The target was a DUF4254 domain-containing protein from Nocardia, and the sequence used may represent a single domain of it.

Target sequence: MAGPRPLLPSRDELLAACRGFPGVGDDPVSTAAAELAVLHRRRERIPYSALADSDTDRAARMREIDAWTRLVIPEPARDARLYPLTMGQVIDRLAESAALTHTVLAEGSDRVFWEASETVDDLAHAYSGLVARLLAGTRRLPPTFSSP

Starting sequence of the 82-residue minibinder: MKSIEEYKKEFRESEDGEELIEALEEYFEEEGTNYLSPEALEVLEEAIEKLIKEGKITPDELEDLDDMILFDLEGARRKRRR

The two are predicted to dock like this:
């Protein structure tokens, strides 16, 4: 191990994890994102009585993302602007959007699939932008916000 | 508790990007709903365009607003379940 490794996944690694590709990133963020995507894909098929447990599991994954992110990003600059969302919120929405493309593909509508895929791309780019600012120390994250 | 009409008024009356961000944060916080109705979104977008034209919003403030709209988790979830 000669040089520093990225401690946060790239947007492509994150999306691959959400889509269930094996061997992608063993970091805690990629691992939690993959589990979030599974929870989102299953949510339509679980009984109503299991929704609270599912939401509890989702919130726990989001807290794991926040904890790892705070551990690995540099101390923000004193004048760093507060970002309006937690990393867990960002990644949960991305995992949800990825899960939606899976469902839409199975239903066969090309136009709806393309539109859903554009949303995934938009979210993935926003994630990359946030990571770059966090690593530069020019943004700070709010306290962990986890609500079912 | 403010009504949707009161929030729409606050969006329209915001005098800079920070005021608009604060109004949107309050909207999401107060209801815990995280859902931005199409009507409220339209008013918000008009307010953003106005502030851009007046030079009263920074690129960072625009980015925050765009991200807040993009990452609306509860709105997306409710649509998905239907």
């Amino acid at each position: 191990m000669a040089g520093p490794r990225p401690l946060l996944p790239s947007r492509d690694e994150l999306l691959a994890a959400c889509r269930g590709f094996p061997g992608v990133g063993d970091d805690p963020v990629s691992t939690a994102a993959a589990e979030l995507a599974v929870l989102h894909r299953r949510r339509e098929r679980i009984p109503y009585s299991a929704l609270a447990d599912s939401d509890t599991d989702r919130a726990a994954r989001m807290r794991e993302i926040d904890a790892w992110t705070r551990l690995v990003i540099p101390e923000p600059a004193r004048d760093a602007r507060l970002y309006p969302l937690t990393m867990g919120q960002v990644i949960d929405r991305l995992a949800e959007s990825a899960a939606l493309t899976h469902t839409v593909l199975a239903e066969g509508s090309d136009r709806v699939f393309w539109e859903a895929s554009e949303t995934v791309d938009d979210l993935a780019h926003a994630y990359s932008g946030l990571v770059a600012r966090l690593l530069a120390g020019t943004r700070r994250l709010p306290p962990t916000f986890s609500s079912p | 508790m403010k009504s949707i009409e009161e929030y729409k008024k606050e969006f329209r009356e915001s005098e800079d990007g920070e005021e608009l961000i604060e109004a949107l944060e309050e909207y999401f916080e107060e209801e815990g709903t995280n859902y931005l109705s199409p009507e409220a979104l339209e008013v918000l977008e008009e307010a953003i365009e106005k502030l851009i034209k007046e030079g009263k919003i920074t690129p960072d403030e625009l980015e925050d607003l765009d991200d807040m709209i993009l990452f609306d988790l509860e709105g997306a979830r409710r649509k998905r379940r239907r």

The site on the target combined a nonpolar patch, including Pro84, Leu85, Val90, Leu123 and Ala126, with polar and charged residues, among them Tyr83, Glu96, Arg81, Arg93, Arg133 and Arg139. The starting binder met this surface mainly through its fourth helix. There, Glu63 and Asp64 formed salt bridges with target arginines, Asp67 hydrogen-bonded to target Tyr83, and Met68, Leu70 and Phe71 lay against the nonpolar patch.

All structures and effects on binding were computed rather than measured. Each mutant was made from and compared with the reference, meaning the best design up to that point.

## Mutant 1: position 72

Changing aspartate 72 to serine gave a better predicted binder. In the loop after the fourth helix, the aspartate had only grazed target Arg93, whereas the serine engaged it through a backbone hydrogen bond, and the binder shifted on the target. The smaller, neutral side chain may have let the main chain settle closer. This mutant became the reference.

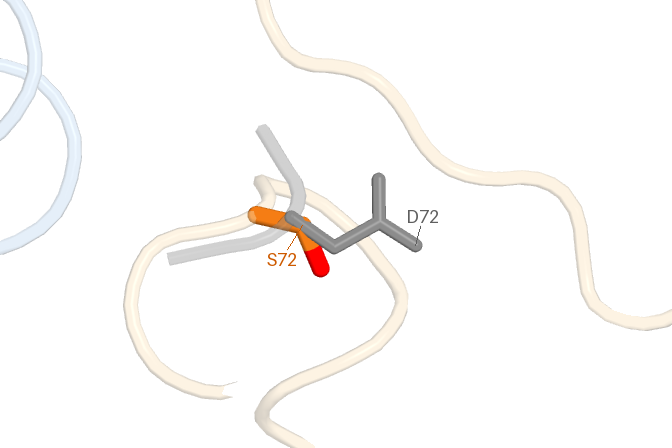
Aspartate 72 to serine, with the old side chain in gray and the new in orange; target residues, blue in close-ups, were too distant to be drawn here. These views use one predicted model apiece and draw its polar contacts as dashes; the description keeps to bonds found in a majority of the models.

## Mutant 2: position 21

The mutation of isoleucine 21 to leucine left predicted binding about the same. Either isomer, on the second helix, made only marginal contact with target Arg81. The backbone hydrogen bond to target Arg93 passed from binder Ser72 to Phe71, apparently an even exchange. The reference was retained.

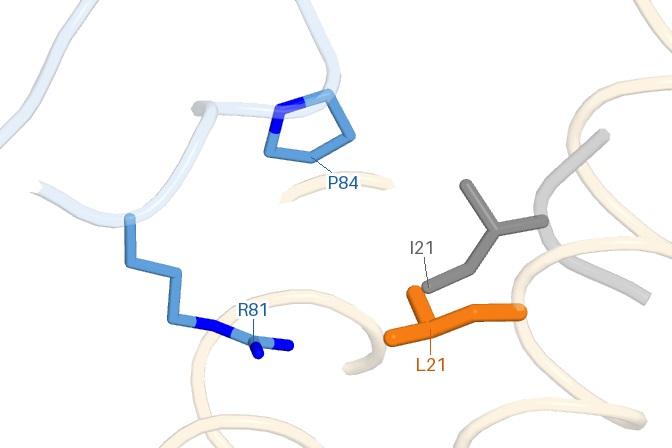
Isoleucine 21 to leucine, beside target Arg81 and Pro84.

## Mutant 3: positions 34 and 70

Together, asparagine 34 to aspartate and leucine 70 to isoleucine were computed to be unfavorable. Loop residue 34, previously just brushing target Gln89, gained a salt bridge to target Arg93 but came near the like charge of Glu96. Residue 70 still rested on target Leu123 and now also on Asp122, and the binder moved. Charge repulsion or the altered shape at position 70 could have been responsible, and neither mutation was kept.

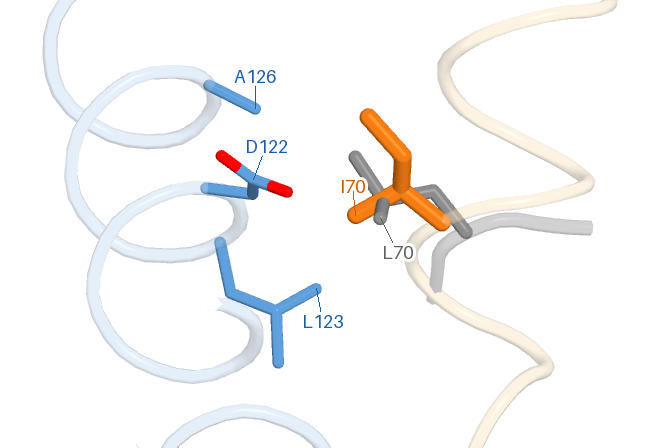
Leucine 70 to isoleucine, with target Asp122, Leu123 and Ala126.

## Mutant 4: position 77

Converting arginine 77 to lysine was expected to make little difference. In the C-terminal loop, the arginine had formed a salt bridge with target Glu96 and lain against Leu100, while the shorter lysine merely skimmed target Thr119. Those contacts therefore seemed to contribute little, as is common for exposed ion pairs. The reference stood.

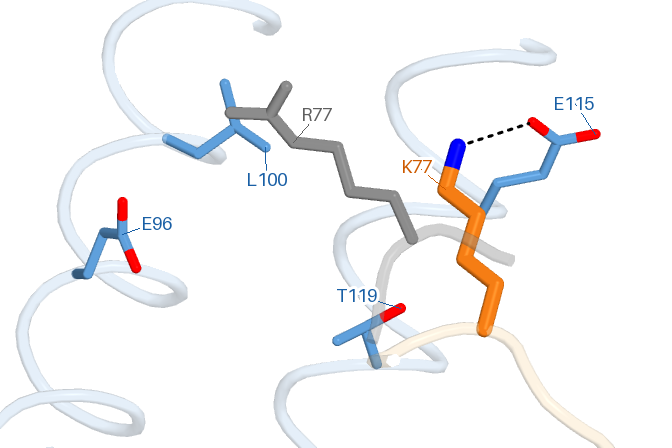
Arginine 77 to lysine, among target Glu96, Leu100, Glu115 and Thr119.

## Mutant 5: position 63

Mutating glutamate 63 to tyrosine was computed to be roughly neutral. This fourth-helix residue traded its salt bridge with target Arg133 for a hydrogen bond and packing against the same arginine. An aromatic ring bearing a hydroxyl can be a good partner for arginine, which may have offset the lost charge. The reference kept Glu63.

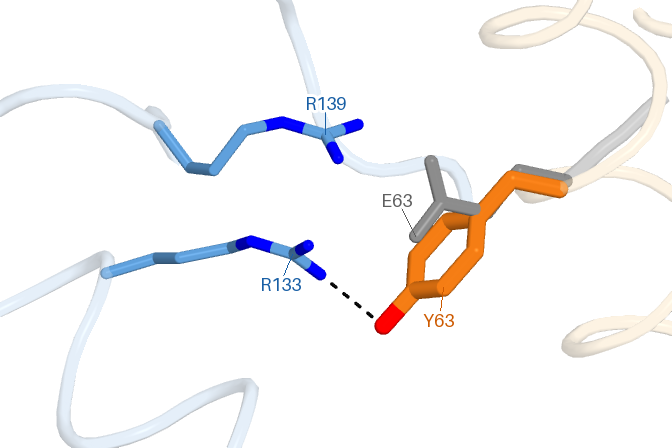
Glutamate 63 to tyrosine, near target Arg133 and Arg139.

## Mutant 6: positions 67 and 72

Combining aspartate 67 to glutamate with serine 72 to aspartate produced a far poorer predicted binder. It could not be placed reliably on the target, so its contacts were unknown. In the reference, Asp67 had packed and hydrogen-bonded with target Tyr83, and Ser72 had bonded to target Arg93. Since the starting design had docked with Asp72, suspicion fell on Glu67, whose extra methylene may have spoiled the fit to Tyr83. The mutant was discarded.

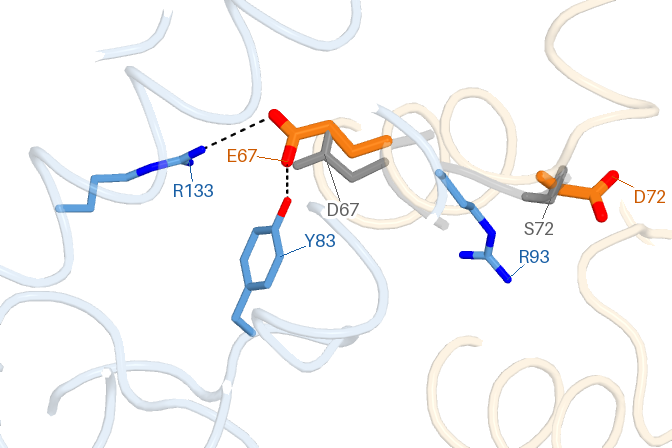
Aspartate 67 to glutamate and serine 72 to aspartate, with target Tyr83, Arg93 and Arg133.

## Mutant 7: position 80

No appreciable change in predicted binding followed from arginine 80 to tyrosine. Neither side chain, near the binder's C terminus, held a lasting contact with the target. Binder Phe71 gained a backbone hydrogen bond to target Arg93 without evident benefit, and the reference was unchanged.

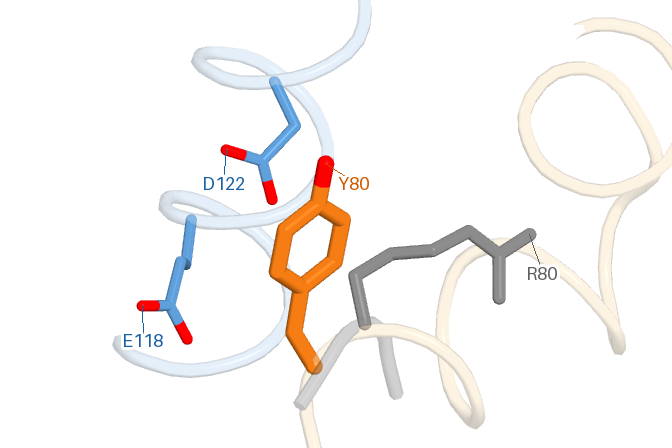
Arginine 80 to tyrosine, shown with target Glu118 and Asp122.

## Mutant 8: position 25

The charge reversal of glutamate 25 to lysine was expected to help. From the second helix, the glutamate had scarcely reached target Pro84, whereas the lysine packed against it. Lysine's long aliphatic stem plausibly suited the nonpolar proline ring, so the gain need not have come from charge. The mutation joined Ser72 in a new reference.

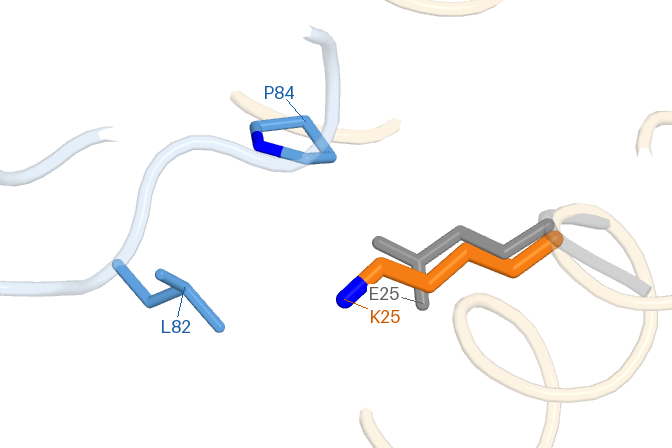
Glutamate 25 to lysine, beside target Leu82 and Pro84.

## Mutant 9: position 64

Changing aspartate 64 to asparagine was computed to be strongly unfavorable. The aspartate, on the fourth helix, had formed salt bridges with target Arg81 and Arg139. The amide still lay against target Pro84 but offered only a hydrogen bond to Arg139. The binder shifted, losing the bond between its Ser72 and target Arg93, and new salt bridges from its Asp60 and Glu63 to Arg81 did not compensate. Because the side chains are nearly identical in size, the charge at this exact position probably mattered. Asp64 was retained.

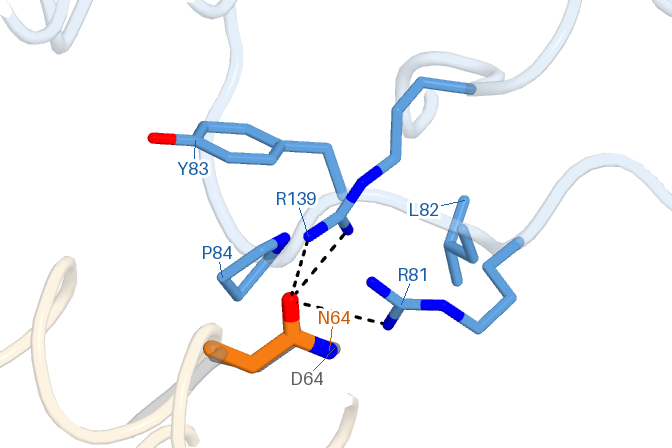
Aspartate 64 to asparagine, with target Arg81, Leu82, Tyr83, Pro84 and Arg139.

## Mutant 10: positions 61 and 71

The mutant carrying glutamate 61 to glutamine and phenylalanine 71 to tyrosine was a much poorer predicted binder. Of these fourth-helix residues, 61 stayed at the fringe of target Arg81. Tyr71 kept the phenylalanine's contacts with target Leu85, Val90, Arg93, Leu123 and Ala126, and added hydrogen bonds to the backbone of Leu123 and Tyr127. Burying a hydroxyl in this largely nonpolar pocket may have cost more than those bonds returned, although the lost charge at position 61 could also have contributed. Both mutations were dropped.

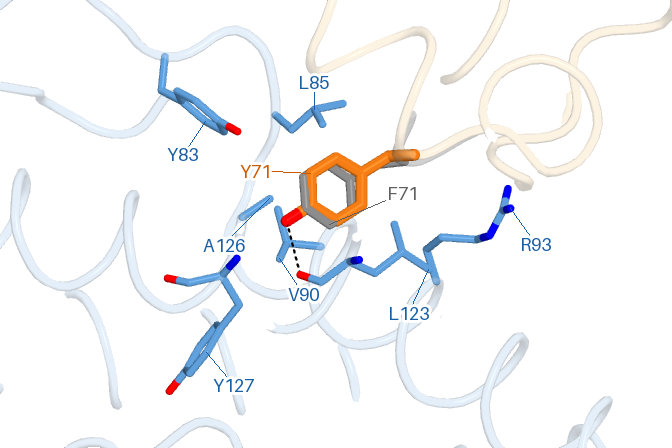
Phenylalanine 71 to tyrosine, among target Tyr83, Leu85, Val90, Arg93, Leu123, Ala126 and Tyr127.

## Mutant 11: positions 22 and 77

Pairing glutamate 22 to asparagine with arginine 77 to lysine was computed to be favorable. Residue 22, on the second helix, had no persistent target contact in either form. Lys77 gave up the arginine's salt bridge to target Glu96 but also escaped the like charge of Arg93, and binder Phe28 came to rest on target Leu85. The added packing or reduced repulsion may have helped, but Lys77 alone had been neutral in an earlier reference and Asn22 was untested alone. Both entered the new reference.

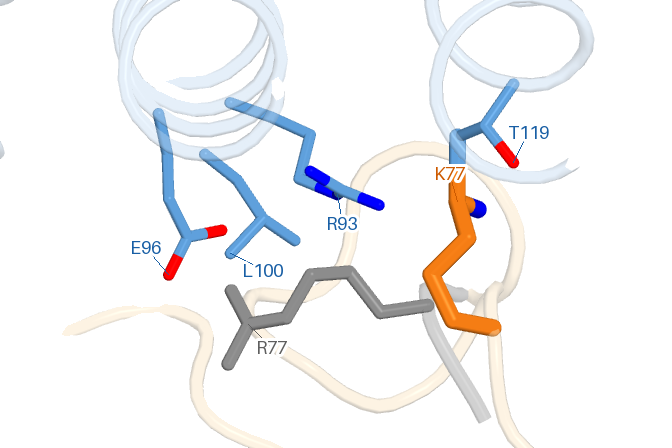
Arginine 77 to lysine, with target Arg93, Glu96, Leu100 and Thr119.

## Mutant 12: positions 7 and 70

Introduced together, tyrosine 7 to histidine and leucine 70 to isoleucine were expected to hurt. Position 7, on the first helix, made no stable target contact before or after, and residue 70 remained against target Leu123. Binder Phe28, however, lost its packing on target Leu85. Ile70, shared with mutant 3, was a plausible but unproven cause, and the reference stood.

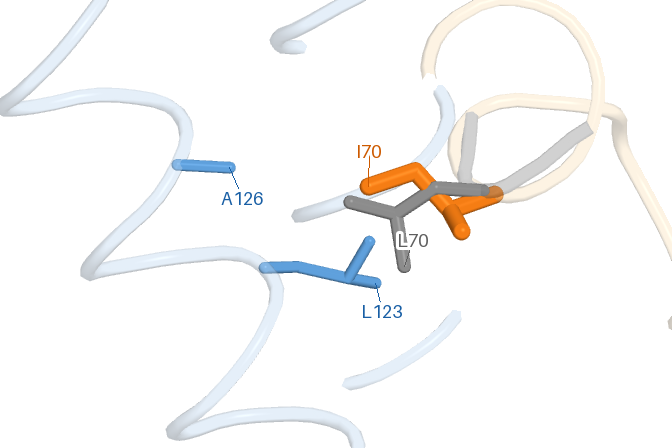
Leucine 70 to isoleucine, beside target Leu123 and Ala126.

## Mutant 13: positions 28 and 68

Mutating phenylalanine 28 to glutamate and methionine 68 to glutamine yielded a far poorer predicted binder. Both original residues, on the second and fourth helices respectively, had covered target Leu85. Glu28 hardly reached it, and Gln68 kept only the methionine's contact with target Pro84. The binder moved, losing the bond from its Ser72 to target Arg93 and the packing of its Leu73 on target Glu96. Polar groups probably suited this nonpolar patch badly, though their separate shares were unresolved. Neither was carried forward.

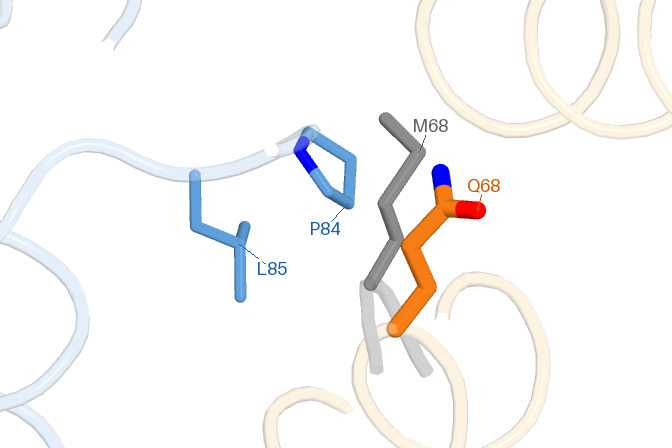
Methionine 68 to glutamine, next to target Pro84 and Leu85.

## Mutant 14: position 70

On its own, leucine 70 to isoleucine was computed to be unfavorable. Contact with target Leu123 persisted, but binder Phe28 again parted from target Leu85, so this mutation sufficed to reproduce the outcome of mutant 12. Isoleucine branches next to the backbone and is less suited to helices than leucine, which may have disturbed the seating of the fourth helix. The reference kept Leu70.

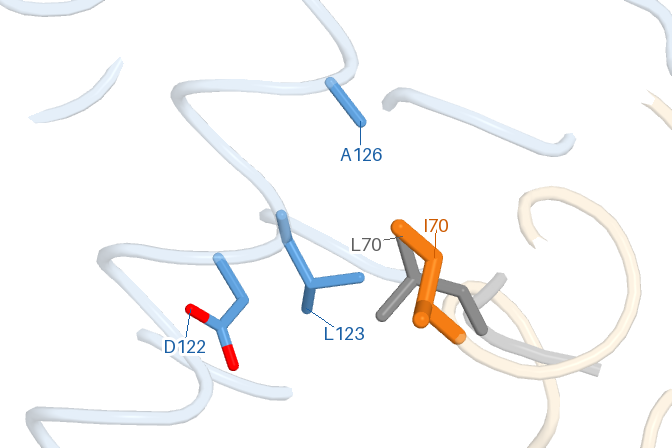
Leucine 70 to isoleucine, near target Asp122, Leu123 and Ala126.

## Mutant 15: positions 50 and 70

The combination of lysine 50 to arginine and leucine 70 to isoleucine was expected to hurt severely. Residue 50, on the third helix, formed no sustained target contact in either version, and residue 70 still met target Leu123. The penalty exceeded that of Ile70 alone, suggesting an added cost from Arg50 that the contacts did not explain. The mutant was set aside.

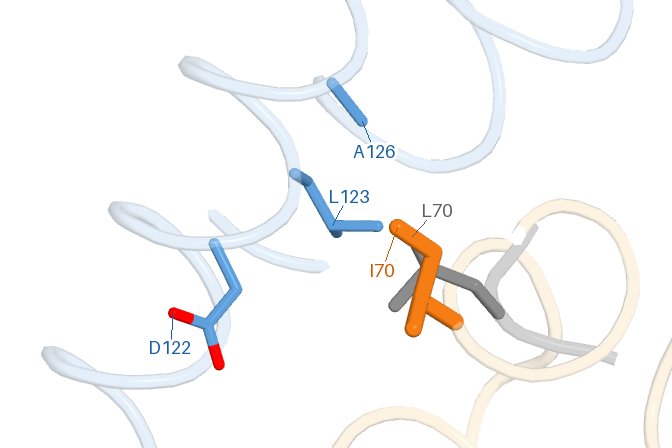
Leucine 70 to isoleucine, drawn with target Asp122, Leu123 and Ala126.

## Mutant 16: position 68

Changing methionine 68 to leucine made for a much poorer predicted binder. Like methionine, leucine reached target Pro84 and Leu85 from the fourth helix, yet the binder was repositioned and its Phe28 no longer rested on Leu85. Nonpolar character alone was evidently insufficient. A need for a side chain both unbranched and nonpolar would fit this result and that of the glutamine mutant. Met68 stayed in the reference.

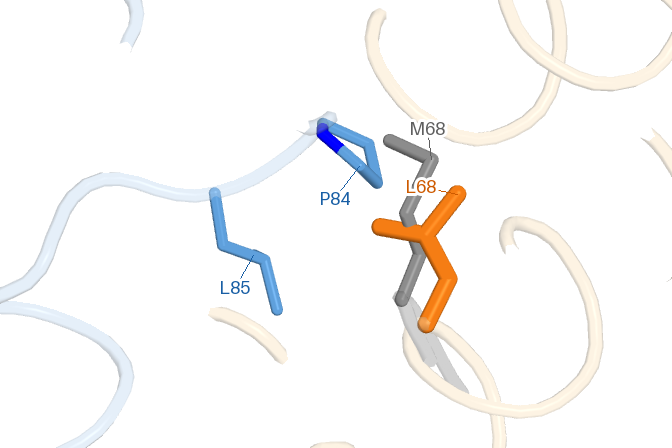
Methionine 68 to leucine, beside target Pro84 and Leu85.

## Mutant 17: position 76

The mutation of alanine 76 to threonine was computed to be unfavorable. In the C-terminal loop, alanine had lightly touched target Arg93, whereas threonine packed against target Thr119. The added contact did not account for the loss, though a bulkier, branched residue may have constrained the loop. The mutation was not adopted.

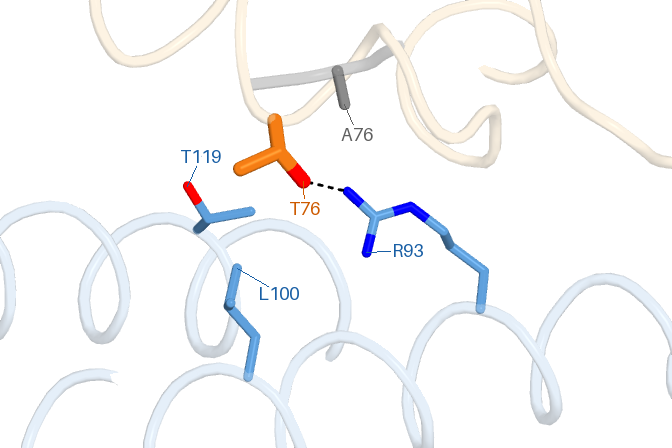
Alanine 76 to threonine, with target Arg93, Leu100 and Thr119.

## The final design and the preferences of the site

The best design was mutant 11, a far better predicted binder than the starting sequence, with a confidently modelled interface. It carried glutamate 22 to asparagine, glutamate 25 to lysine, aspartate 72 to serine and arginine 77 to lysine.

Final sequence: MKSIEEYKKEFRESEDGEELINALKEYFEEEGTNYLSPEALEVLEEAIEKLIKEGKITPDELEDLDDMILFSLEGAKRKRRR

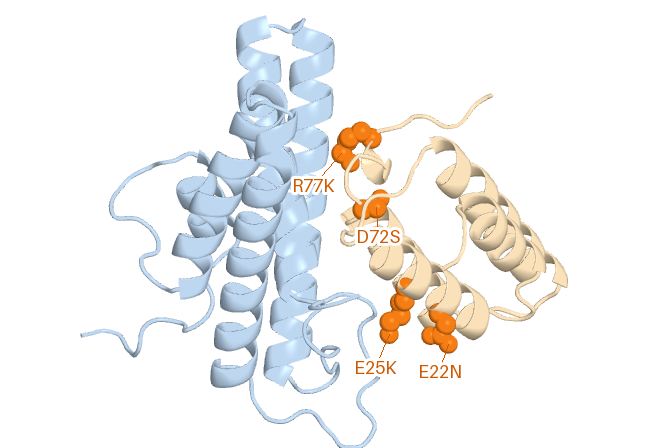
The final complex, with the target in pale blue, the binder in pale orange and the side chains that differ from the start as orange spheres.

The predictions favored preserving the binder's fourth helix, which carried the interface, and refining its surroundings. On its polar face they favored a negative charge at position 64, paired with target Arg81 and Arg139, and probably the short aspartate at 67 against target Tyr83. Position 63 accepted either glutamate or tyrosine beside target Arg133. Its preferred nonpolar residues were methionine at 68 over target Pro84 and Leu85, leucine at 70 against target Leu123 and, on the evidence of a double mutant, phenylalanine at 71 in the pocket. Around this core, the better predicted binders had serine at 72 with a backbone bond to target Arg93, lysine at 25 on target Pro84 and, in the best, Phe28 on target Leu85.

The predictions argued against neutralizing position 64, placing leucine at 68, isoleucine at 70 or threonine at 76 and, less directly, bringing polar groups onto the nonpolar patch. Seemingly conservative mutations were among the most costly, so the predicted preference was for an exact match of shape and charge along the fourth helix rather than for additional contacts.